Scientist: The target is a lipid/polyisoprenoid-binding YceI-like domain-containing protein from Bacteroidota: MKKIVMIALLSASAYGAMAQKYVTRTGRVSFFSTTPVENIEAVNNEAGAVLDSKTGDVVYQLAIKSFKFEKALMQEHFNENYMESDKYPKADFKGKITDISKVNFAKDGKYDVVSTGKMTIHGVTKDVTIPGTVTVKGNQAVMNSKFKIKPQDYKINIPKLVENKIAKEIEVTVNSILDKK

The starting binder is a nanobody, numbered sequentially along its chain: DVQLVESGGGSVQAGGSLRLSCAASGKTFSSYTYGWFRQAPGKEREGVAAGSPNVRKKYYADSVKGRFTVSLDNAENTVYLQMNSLKPEDTALYYCAAAAPLGPHPFDPKDYDYWGQGTQVTVSS

Predicted complex (target, then binder):
């Protein structure tokens, strides 16, 4: 459960750094598949995220079934036929913003950052490096990132009949407002 | 390509039941989403029910929810619409439609690529 993971992370670090955590339960993660034949977009507004502003530790977690598509049966096929959401109900990223020290959380500003860590999608875990930005606005940290994933790297089966309608690289956009705790 | 042939229409008194069938031929049955649409004279075509052989969830228009059941039979390459507790308002030409495998909006006819010729359902008071 997304909230349980965020609660567990806060509990693990509670004795030393509670005032250094930024959290959300309503983070936005979207993806786009663009081909000449069809464009596919899905949006998840229920991603959980925790950022430790001192260490740079960052966790994102979302339920796959929380992705919303304009076309409802496309959403059902995504869950049942591609992602197998009953078997693999969540995706997560567990890692660190390796250059977090350049971000001044006491003052408004925007910083280019790099995260490294483990991305788990469809039960498959990969080491990844993800560029992004952290924008500090008062007691909020706005996290933005855009990166690509390949369904085949996560053993997501794309049937031959639809290969020309699904991009080989899927663009993922993260746009989440985290609140200081 | 897929070809669709509806059958099972007819006349029934209000409160009665009918079962429509849609035989699909051509390429793989399980690769498509199927929808039932209806059109009464002078009205726009409207979605009634939709489903896919590969997806558990079925979709129903509010006007038929609880009364109509869509089912899909992979062994027979056939889509069914069980219509119970029929009302005069259900009188229409009923169409079976099929959409490409990524999945349609269930009740948007523009998302469906293949259409049958229709079968008439008439419900008398």
């Amino acid at each position: 459960m997304k909230k349980i993971v965020m609660i567990a992370l806060l509990s693990a670090s509670a004795y030393g750094a509670m005032a250094q955590k930024y959290v959300t339960r309503t983070g936005r993660v979207s993806f786009f598949s663009t081909t000449p034949v069809e464009n596919i977009e899905a949006v998840n507004n229920e991603a959980g995220a925790v950022l430790d502003s001192k260490t740079g530790d960052v966790v994102y977690q979302l339920a796959i079934k929380s992705f919303k598509f304009e076309k409802a049966l496309m959403q059902e096929h995504f869950n049942e036929n591609y992602m197998e959401s009953d078997k693999y109900p969540k995706a997560d990223f567990k890692g660190k913003i390796t250059d977090i020290s350049k971000v001044n959380f006491a003052k408004d500003g925007k910083y280019d950052v790099v995260s490294t860590g483990k991305m788990t999608i469809h039960g498959v875990t990969k080491d990844v490096t993800i560029p992004g930005t952290v924008t500090v606005k008062g007691n909020q940290a706005v996290m933005n990132s855009k990166f690509k994933i390949k369904p085949q790297d996560y053993k997501i089966n794309i049937p031959k009949l639809v290969e020309n309608k699904i991009a080989k690289e899927i663009e993922v956009t993260v746009n989440s407002i985290l609140d200081k705790k | 390509d897929v070809q669709l042939v509806e059958s099972g229409g007819g006349s029934v008194q209000a409160g009665g039941s009918l079962r429509l069938s849609c035989a699909a031929s051509g390429k793989t049955f399980s690769s498509y989403t199927y929808g039932w649409f209806r059109q009464a004279p002078g009205k726009e075509r409207e979605g009634v029910a939709a489903g896919s052989p590969n997806v558990r969830k079925k979709y129903y228009a509010d006007s038929v929810k609880g009364r109509f059941t869509v089912s899909l039979d992979n062994a027979e390459n056939t889509v069914y619409l069980q219509m119970n507790s029929l009302k005069p308002e259900d009188t229409a030409l009923y169409y079976c439609a099929a959409a490409a495998p990524l999945g349609p909006h269930p009740f948007d006819p523009k998302d469906y690529d293949y259409w049958g010729q229709g079968t008439q359902v008439t419900v008398s008071s």

How does it sit?

Colleague: All structures and binding outcomes here are computed predictions, not observations. The nanobody gathers around a helical stretch of the target. Thr33 in CDR1 meets target Leu73, while CDR2 lies along target Glu76, His77, Glu80 and Asn81. CDR3 also covers Leu73 and reaches across to target Ile40 and Val162.

Scientist: Is the variant with binder Pro101 to Ala and Pro104 to Gly worth pursuing?

Colleague: No, it is predicted to bind worse. In the parent, Pro101 rests against target Leu161 and Val162, and Pro104 against target Leu73, with a hydrogen bond between their backbones. The variant has no reliable placement. Losing both rings probably removes packing and loosens CDR3, though neither change can be blamed alone.

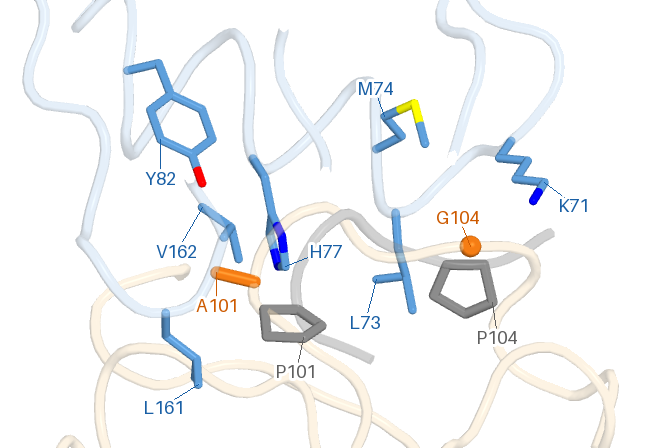
Pro101 to Ala and Pro104 to Gly, with old side chains gray, new ones orange, and target residues including Leu73, Leu161 and Val162 blue. Only one of the repeated predictions is pictured each time, with dashes for its possible hydrogen bonds; the discussion ignores those that don't recur across predictions.

Scientist: Is the interaction likely to be reinforced by binder Ser52 to Asn with Leu102 to Met?

Colleague: No, it is predicted to be undermined. Ser52 hydrogen-bonds to target His77, and Leu102 nestles among target Ile40, Met74, Val162 and Ile166. The new contacts are uncertain. Asn may crowd the histidine, or flexible Met may fit the hydrophobic pocket less neatly.

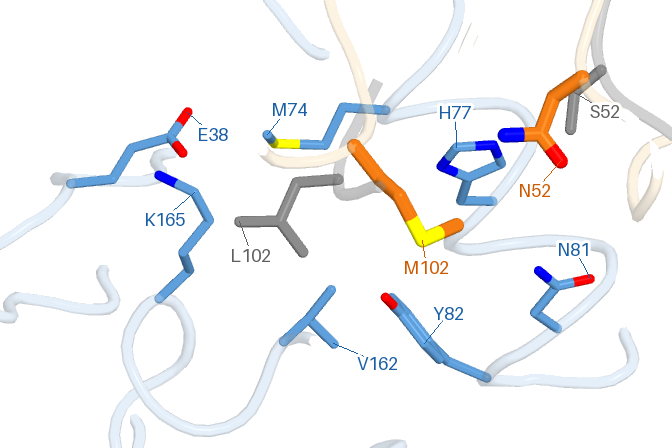
Ser52 to Asn and Leu102 to Met, near target Met74, His77 and Val162.

Scientist: Is binder Pro106 to Trp a gain or a loss?

Colleague: Seemingly a large loss in modelled binding. Pro106 lies against target Ala72 and Leu73. No dependable pose emerges for Trp, whose bulk may not fit where the compact proline sits.

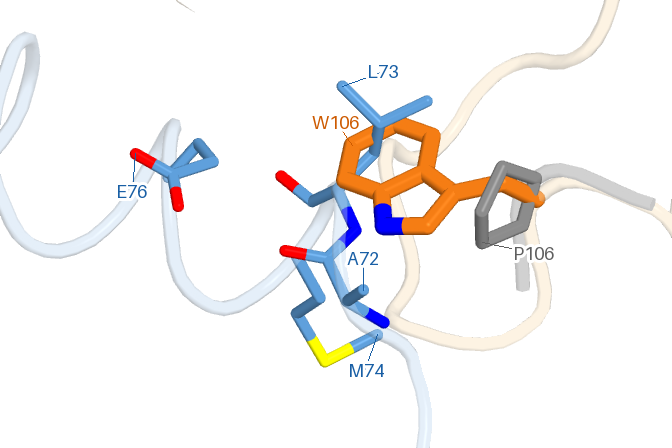
Pro106 to Trp, overlaid on the parent's pose beside target Ala72 and Leu73.

Scientist: Tell me what binder Pro106 to Val does to affinity.

Colleague: It sharply lowers predicted affinity, again without a clear pose. Val is small and hydrophobic, so bulk cannot explain both results. Proline's ring probably shapes the loop against target Ala72 and Leu73.

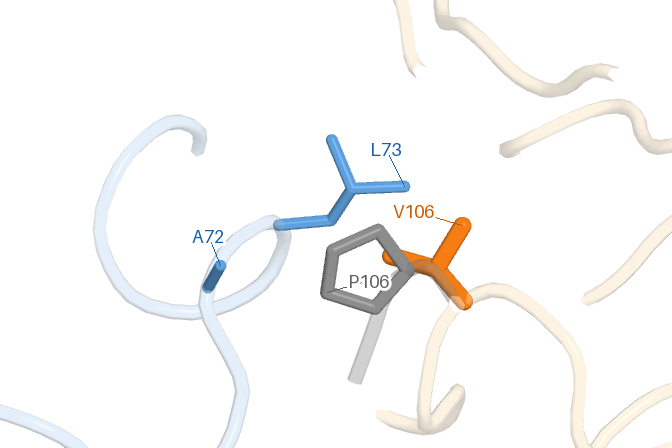
Pro106 to Val, beside target Ala72 and Leu73.

Scientist: How would binder Asn54 to Leu with Val55 to Asn change engagement?

Colleague: It greatly weakens computed engagement. Asn54 has a backbone hydrogen bond with target Asn81, and Val55 leans on target Glu76 and His77. The variant's placement is unresolved. It may suffer from a greasy residue beside a polar partner, from losing valine's packing, or both.

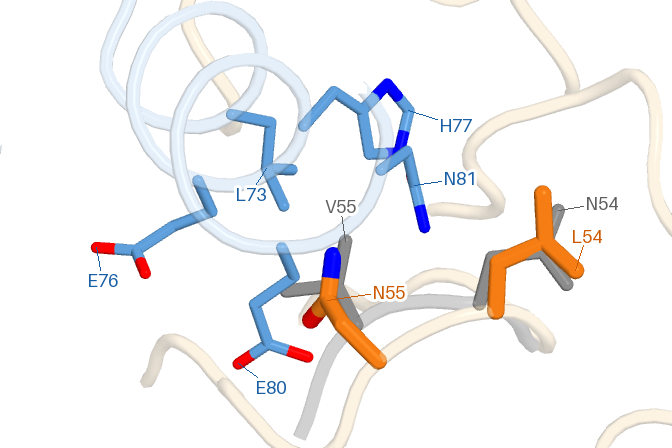
Asn54 to Leu and Val55 to Asn, overlaid on the parent's pose near target Glu76, His77 and Asn81.

Scientist: Does binder Arg56 to Asp weaken or strengthen binding?

Colleague: It weakens predicted binding severely. Arg56 forms salt bridges with target Glu80 and Asp86, despite the target's positive Lys65 nearby. Asp cannot be placed reliably, but it presumably turns attraction to those acids into repulsion.

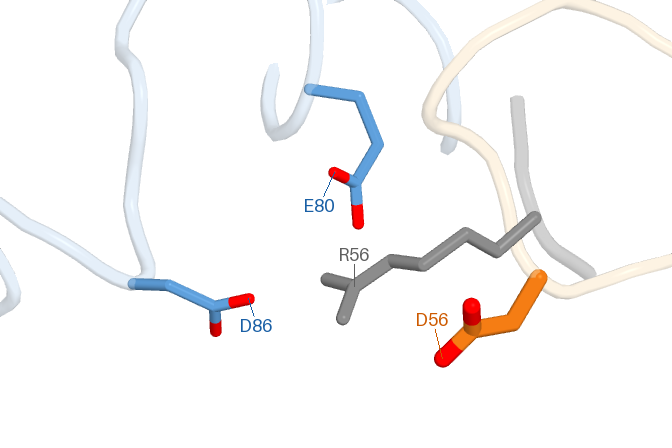
Arg56 to Asp, with target Glu80 and Asp86.

Scientist: Is the binder Thr33 to Ile variant worth pursuing?

Colleague: No, it is expected to bind far worse. Thr33 touches target Leu73, which might seem to welcome a more hydrophobic neighbour. Ile may be too large, but without a trustworthy pose the contacts don't settle it.

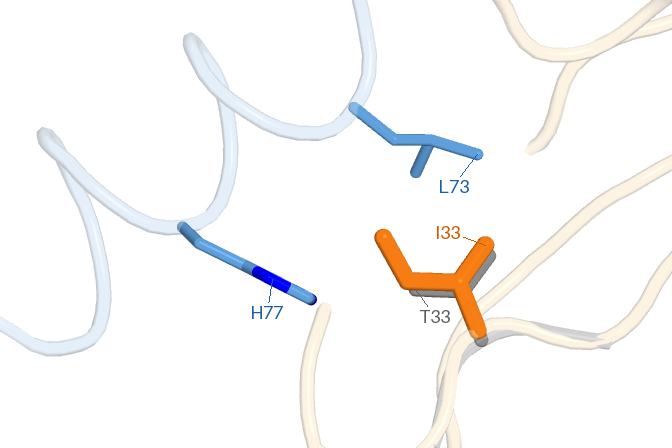
Thr33 to Ile, overlaid on the parent's pose near target Leu73 and His77.

Scientist: Is the interaction likely to be reinforced by binder Leu102 to Phe?

Colleague: No, it is predicted to be badly undermined, leaving no convincing arrangement. The pocket lined by target Ile40, Met74, Val162 and Ile166 accommodates branched Leu, and a broad, rigid ring probably has an unsuitable shape.

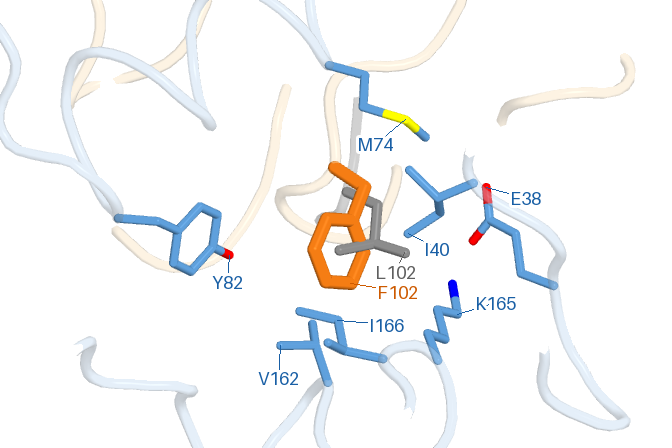
Leu102 to Phe, among target Ile40, Met74, Val162 and Ile166.

Scientist: In your view, is binder Tyr59 to Asn a gain or a loss?

Colleague: A heavy predicted loss. Tyr59 spreads over target Ala72, Leu73 and Glu76 and hydrogen-bonds to that glutamate. Asn's contacts are uncertain, but a short amide is unlikely to cover the same helix surface.

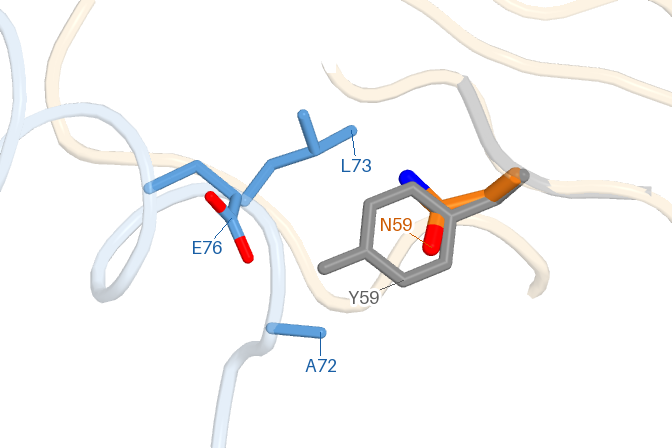
Tyr59 to Asn, overlaid on the parent's pose by target Ala72, Leu73 and Glu76.

Scientist: Tell me what binder His105 to Arg does to affinity.

Colleague: It raises predicted affinity greatly, and this variant becomes the parent. His105 only grazes target Glu70, Lys71 and Ala72. Arg lies along Glu70 and Lys71 and forms a salt bridge with Glu70, so its reach and charge probably explain the gain. Elsewhere, binder Pro101 gains a backbone hydrogen bond to target Lys165, while binder Asp111 loses its salt bridge to target Lys71.

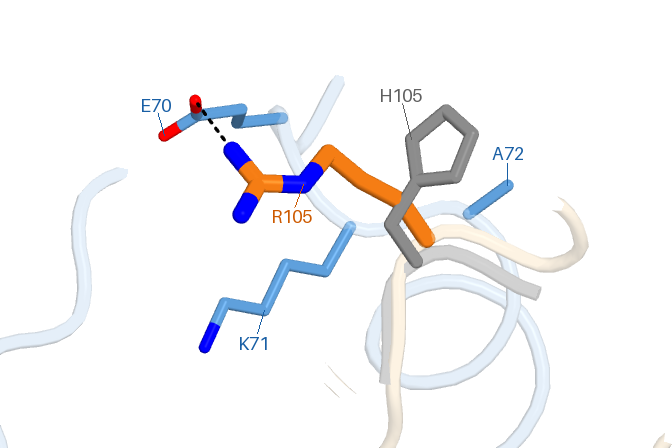
His105 to Arg, with target Glu70, Lys71 and Ala72.

Scientist: How would binder Tyr59 to His change engagement?

Colleague: It weakens modelled engagement greatly, and no clear pose remains. His keeps an aromatic ring, but a smaller, more polar one, which probably covers target Ala72 and Leu73 poorly.

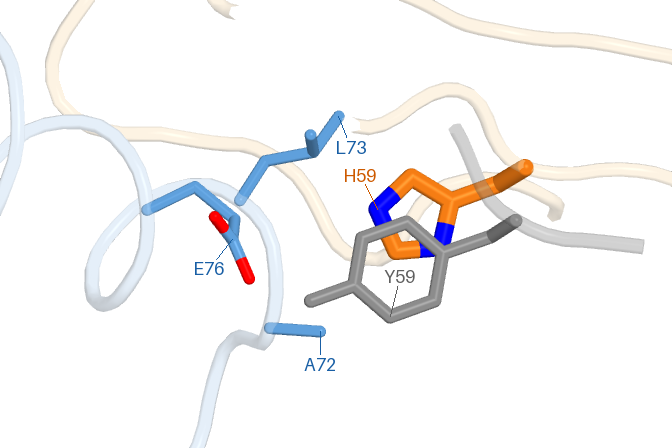
Tyr59 to His, by target Ala72, Leu73 and Glu76.

Scientist: Does binder Ser31 to Asp with Tyr59 to Phe weaken or strengthen binding?

Colleague: It strengthens predicted binding, and both changes carry forward. Ser31 in CDR1 hardly reaches target Leu161, whereas Asp settles against it. Phe keeps the packing on target Ala72, Leu73 and Glu76 but gives up the hydrogen bond. Alongside Asn and His, this suggests that the six-membered ring matters more than the hydroxyl, although either change could supply the gain.

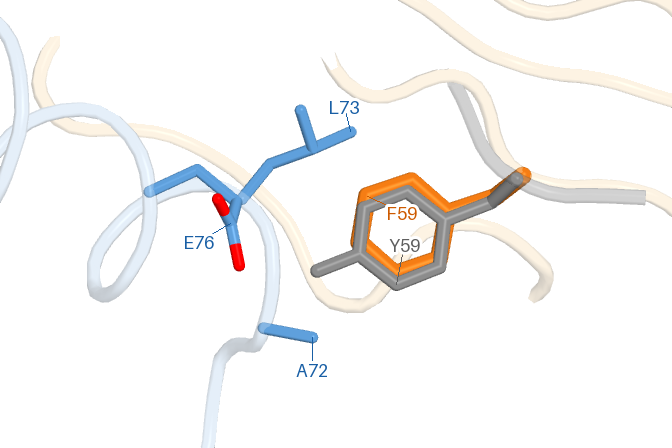
Tyr59 to Phe, by target Ala72, Leu73 and Glu76.

Scientist: Is the binder Pro101 to Arg variant worth pursuing?

Colleague: No, it is computed to bind far worse. Proline's packing on target Leu161 and Val162 and its backbone bond to target Lys165 give way to a glancing touch on Val162. Binder Arg105 also stops packing against target Glu70, suggesting that CDR3 shifts. A new hydrogen bond from binder Thr33 to target His77 evidently doesn't compensate.

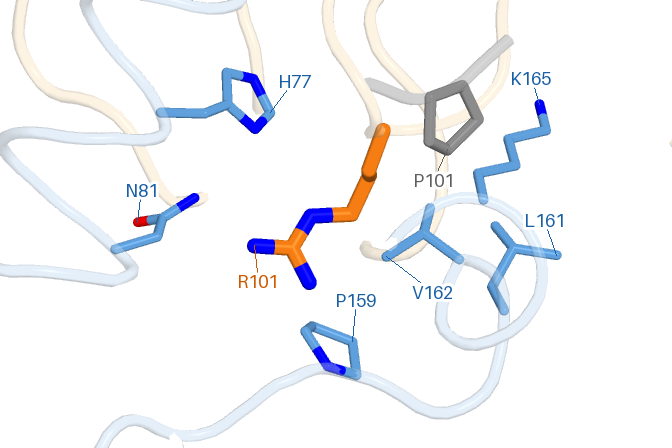
Pro101 to Arg, near target Leu161, Val162 and Lys165.

Scientist: Is the interaction likely to be reinforced by binder Gly103 to Pro?

Colleague: No, it is expected to be strongly undermined. Gly103 only skims target Lys71, Leu73, Met74 and His77, and the variant has no settled placement, so contacts explain little. This part of CDR3 may need backbone angles or close clearance that proline cannot offer.

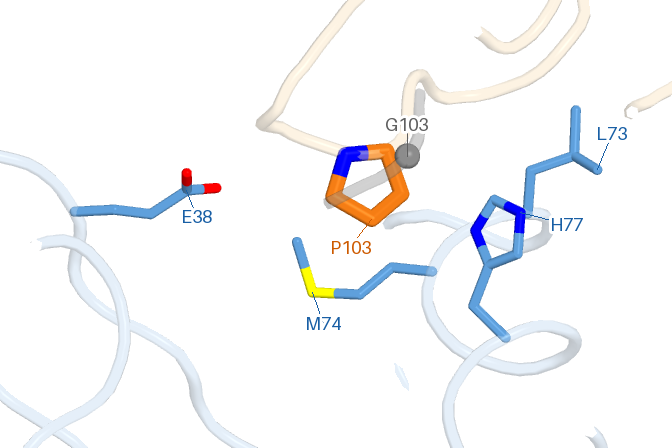
Gly103 to Pro, overlaid on the parent's pose near target Leu73, Met74 and His77.

Scientist: On the present parent, is binder Leu102 to Phe a gain or a loss?

Colleague: Again a large predicted loss. Leu102 now touches target Tyr82 as well as Ile40, Met74, Val162 and Ile166, with a backbone hydrogen bond to target His77. Phe still yields no credible pose, suggesting that the pocket remains selective about shape.

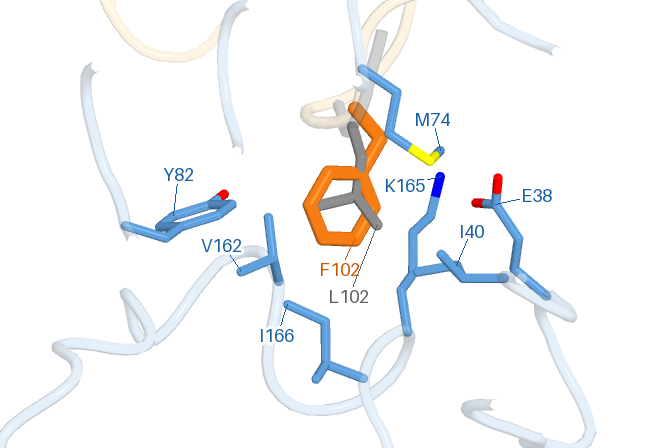
Leu102 to Phe, among target Ile40, Met74, Tyr82 and Ile166.

Scientist: Tell me what binder Asn54 to Thr does to affinity.

Colleague: It raises predicted affinity, and the change is kept. Thr preserves the backbone hydrogen bond with target Asn81 and adds another hydrogen bond to the same residue. Its short side chain apparently puts a hydroxyl within reach of that amide.

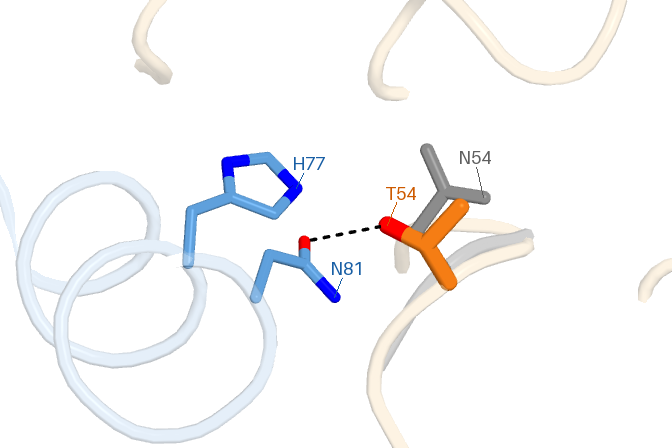
Asn54 to Thr, with target His77 and Asn81.

Scientist: Which design comes out best overall?

Colleague: The one combining binder Ser31 to Asp, Asn54 to Thr, Tyr59 to Phe and His105 to Arg. It is predicted to bind far better than the start, with a confidently modelled interface. Its sequence is: DVQLVESGGGSVQAGGSLRLSCAASGKTFSDYTYGWFRQAPGKEREGVAAGSPTVRKKFYADSVKGRFTVSLDNAENTVYLQMNSLKPEDTALYYCAAAAPLGPRPFDPKDYDYWGQGTQVTVSS

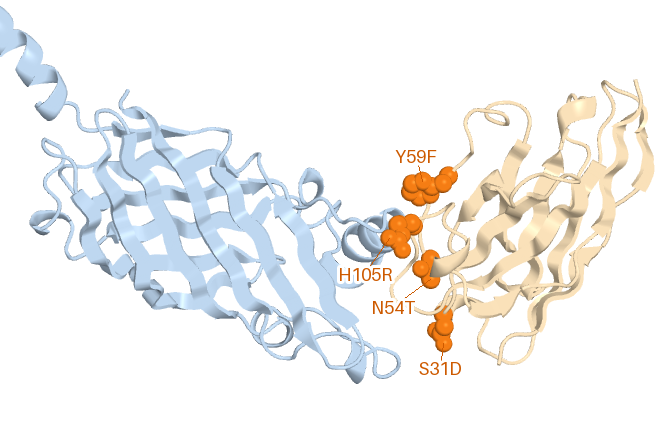
The whole final complex, with the target pale blue, the binder pale orange and side chains that differ from the start as orange spheres.

Scientist: So what does this target want from a binder?

Colleague: The predictions favor closely fitted hydrophobic contacts flanked by matching polar ones. On the binder, that means Leu102 in the pocket around target Met74, and a six-membered aromatic ring at 59 over target Ala72 and Leu73, with Phe59 favored in company with Asp31. Binder Pro101, Gly103 and Pro106, and perhaps Pro104, appear to hold CDR3 in shape. Around them, the predictions favor binder Arg56 facing target Glu80 and Asp86, binder Arg105 facing target Glu70, and binder Thr54 bonding to target Asn81.

They disfavor an acid at binder position 56, Ile at 33, Phe at 102, smaller polar residues at 59, and replacing those prolines or the glycine. Binder Ser52 and Val55 also look worth keeping, though that evidence comes only from paired changes.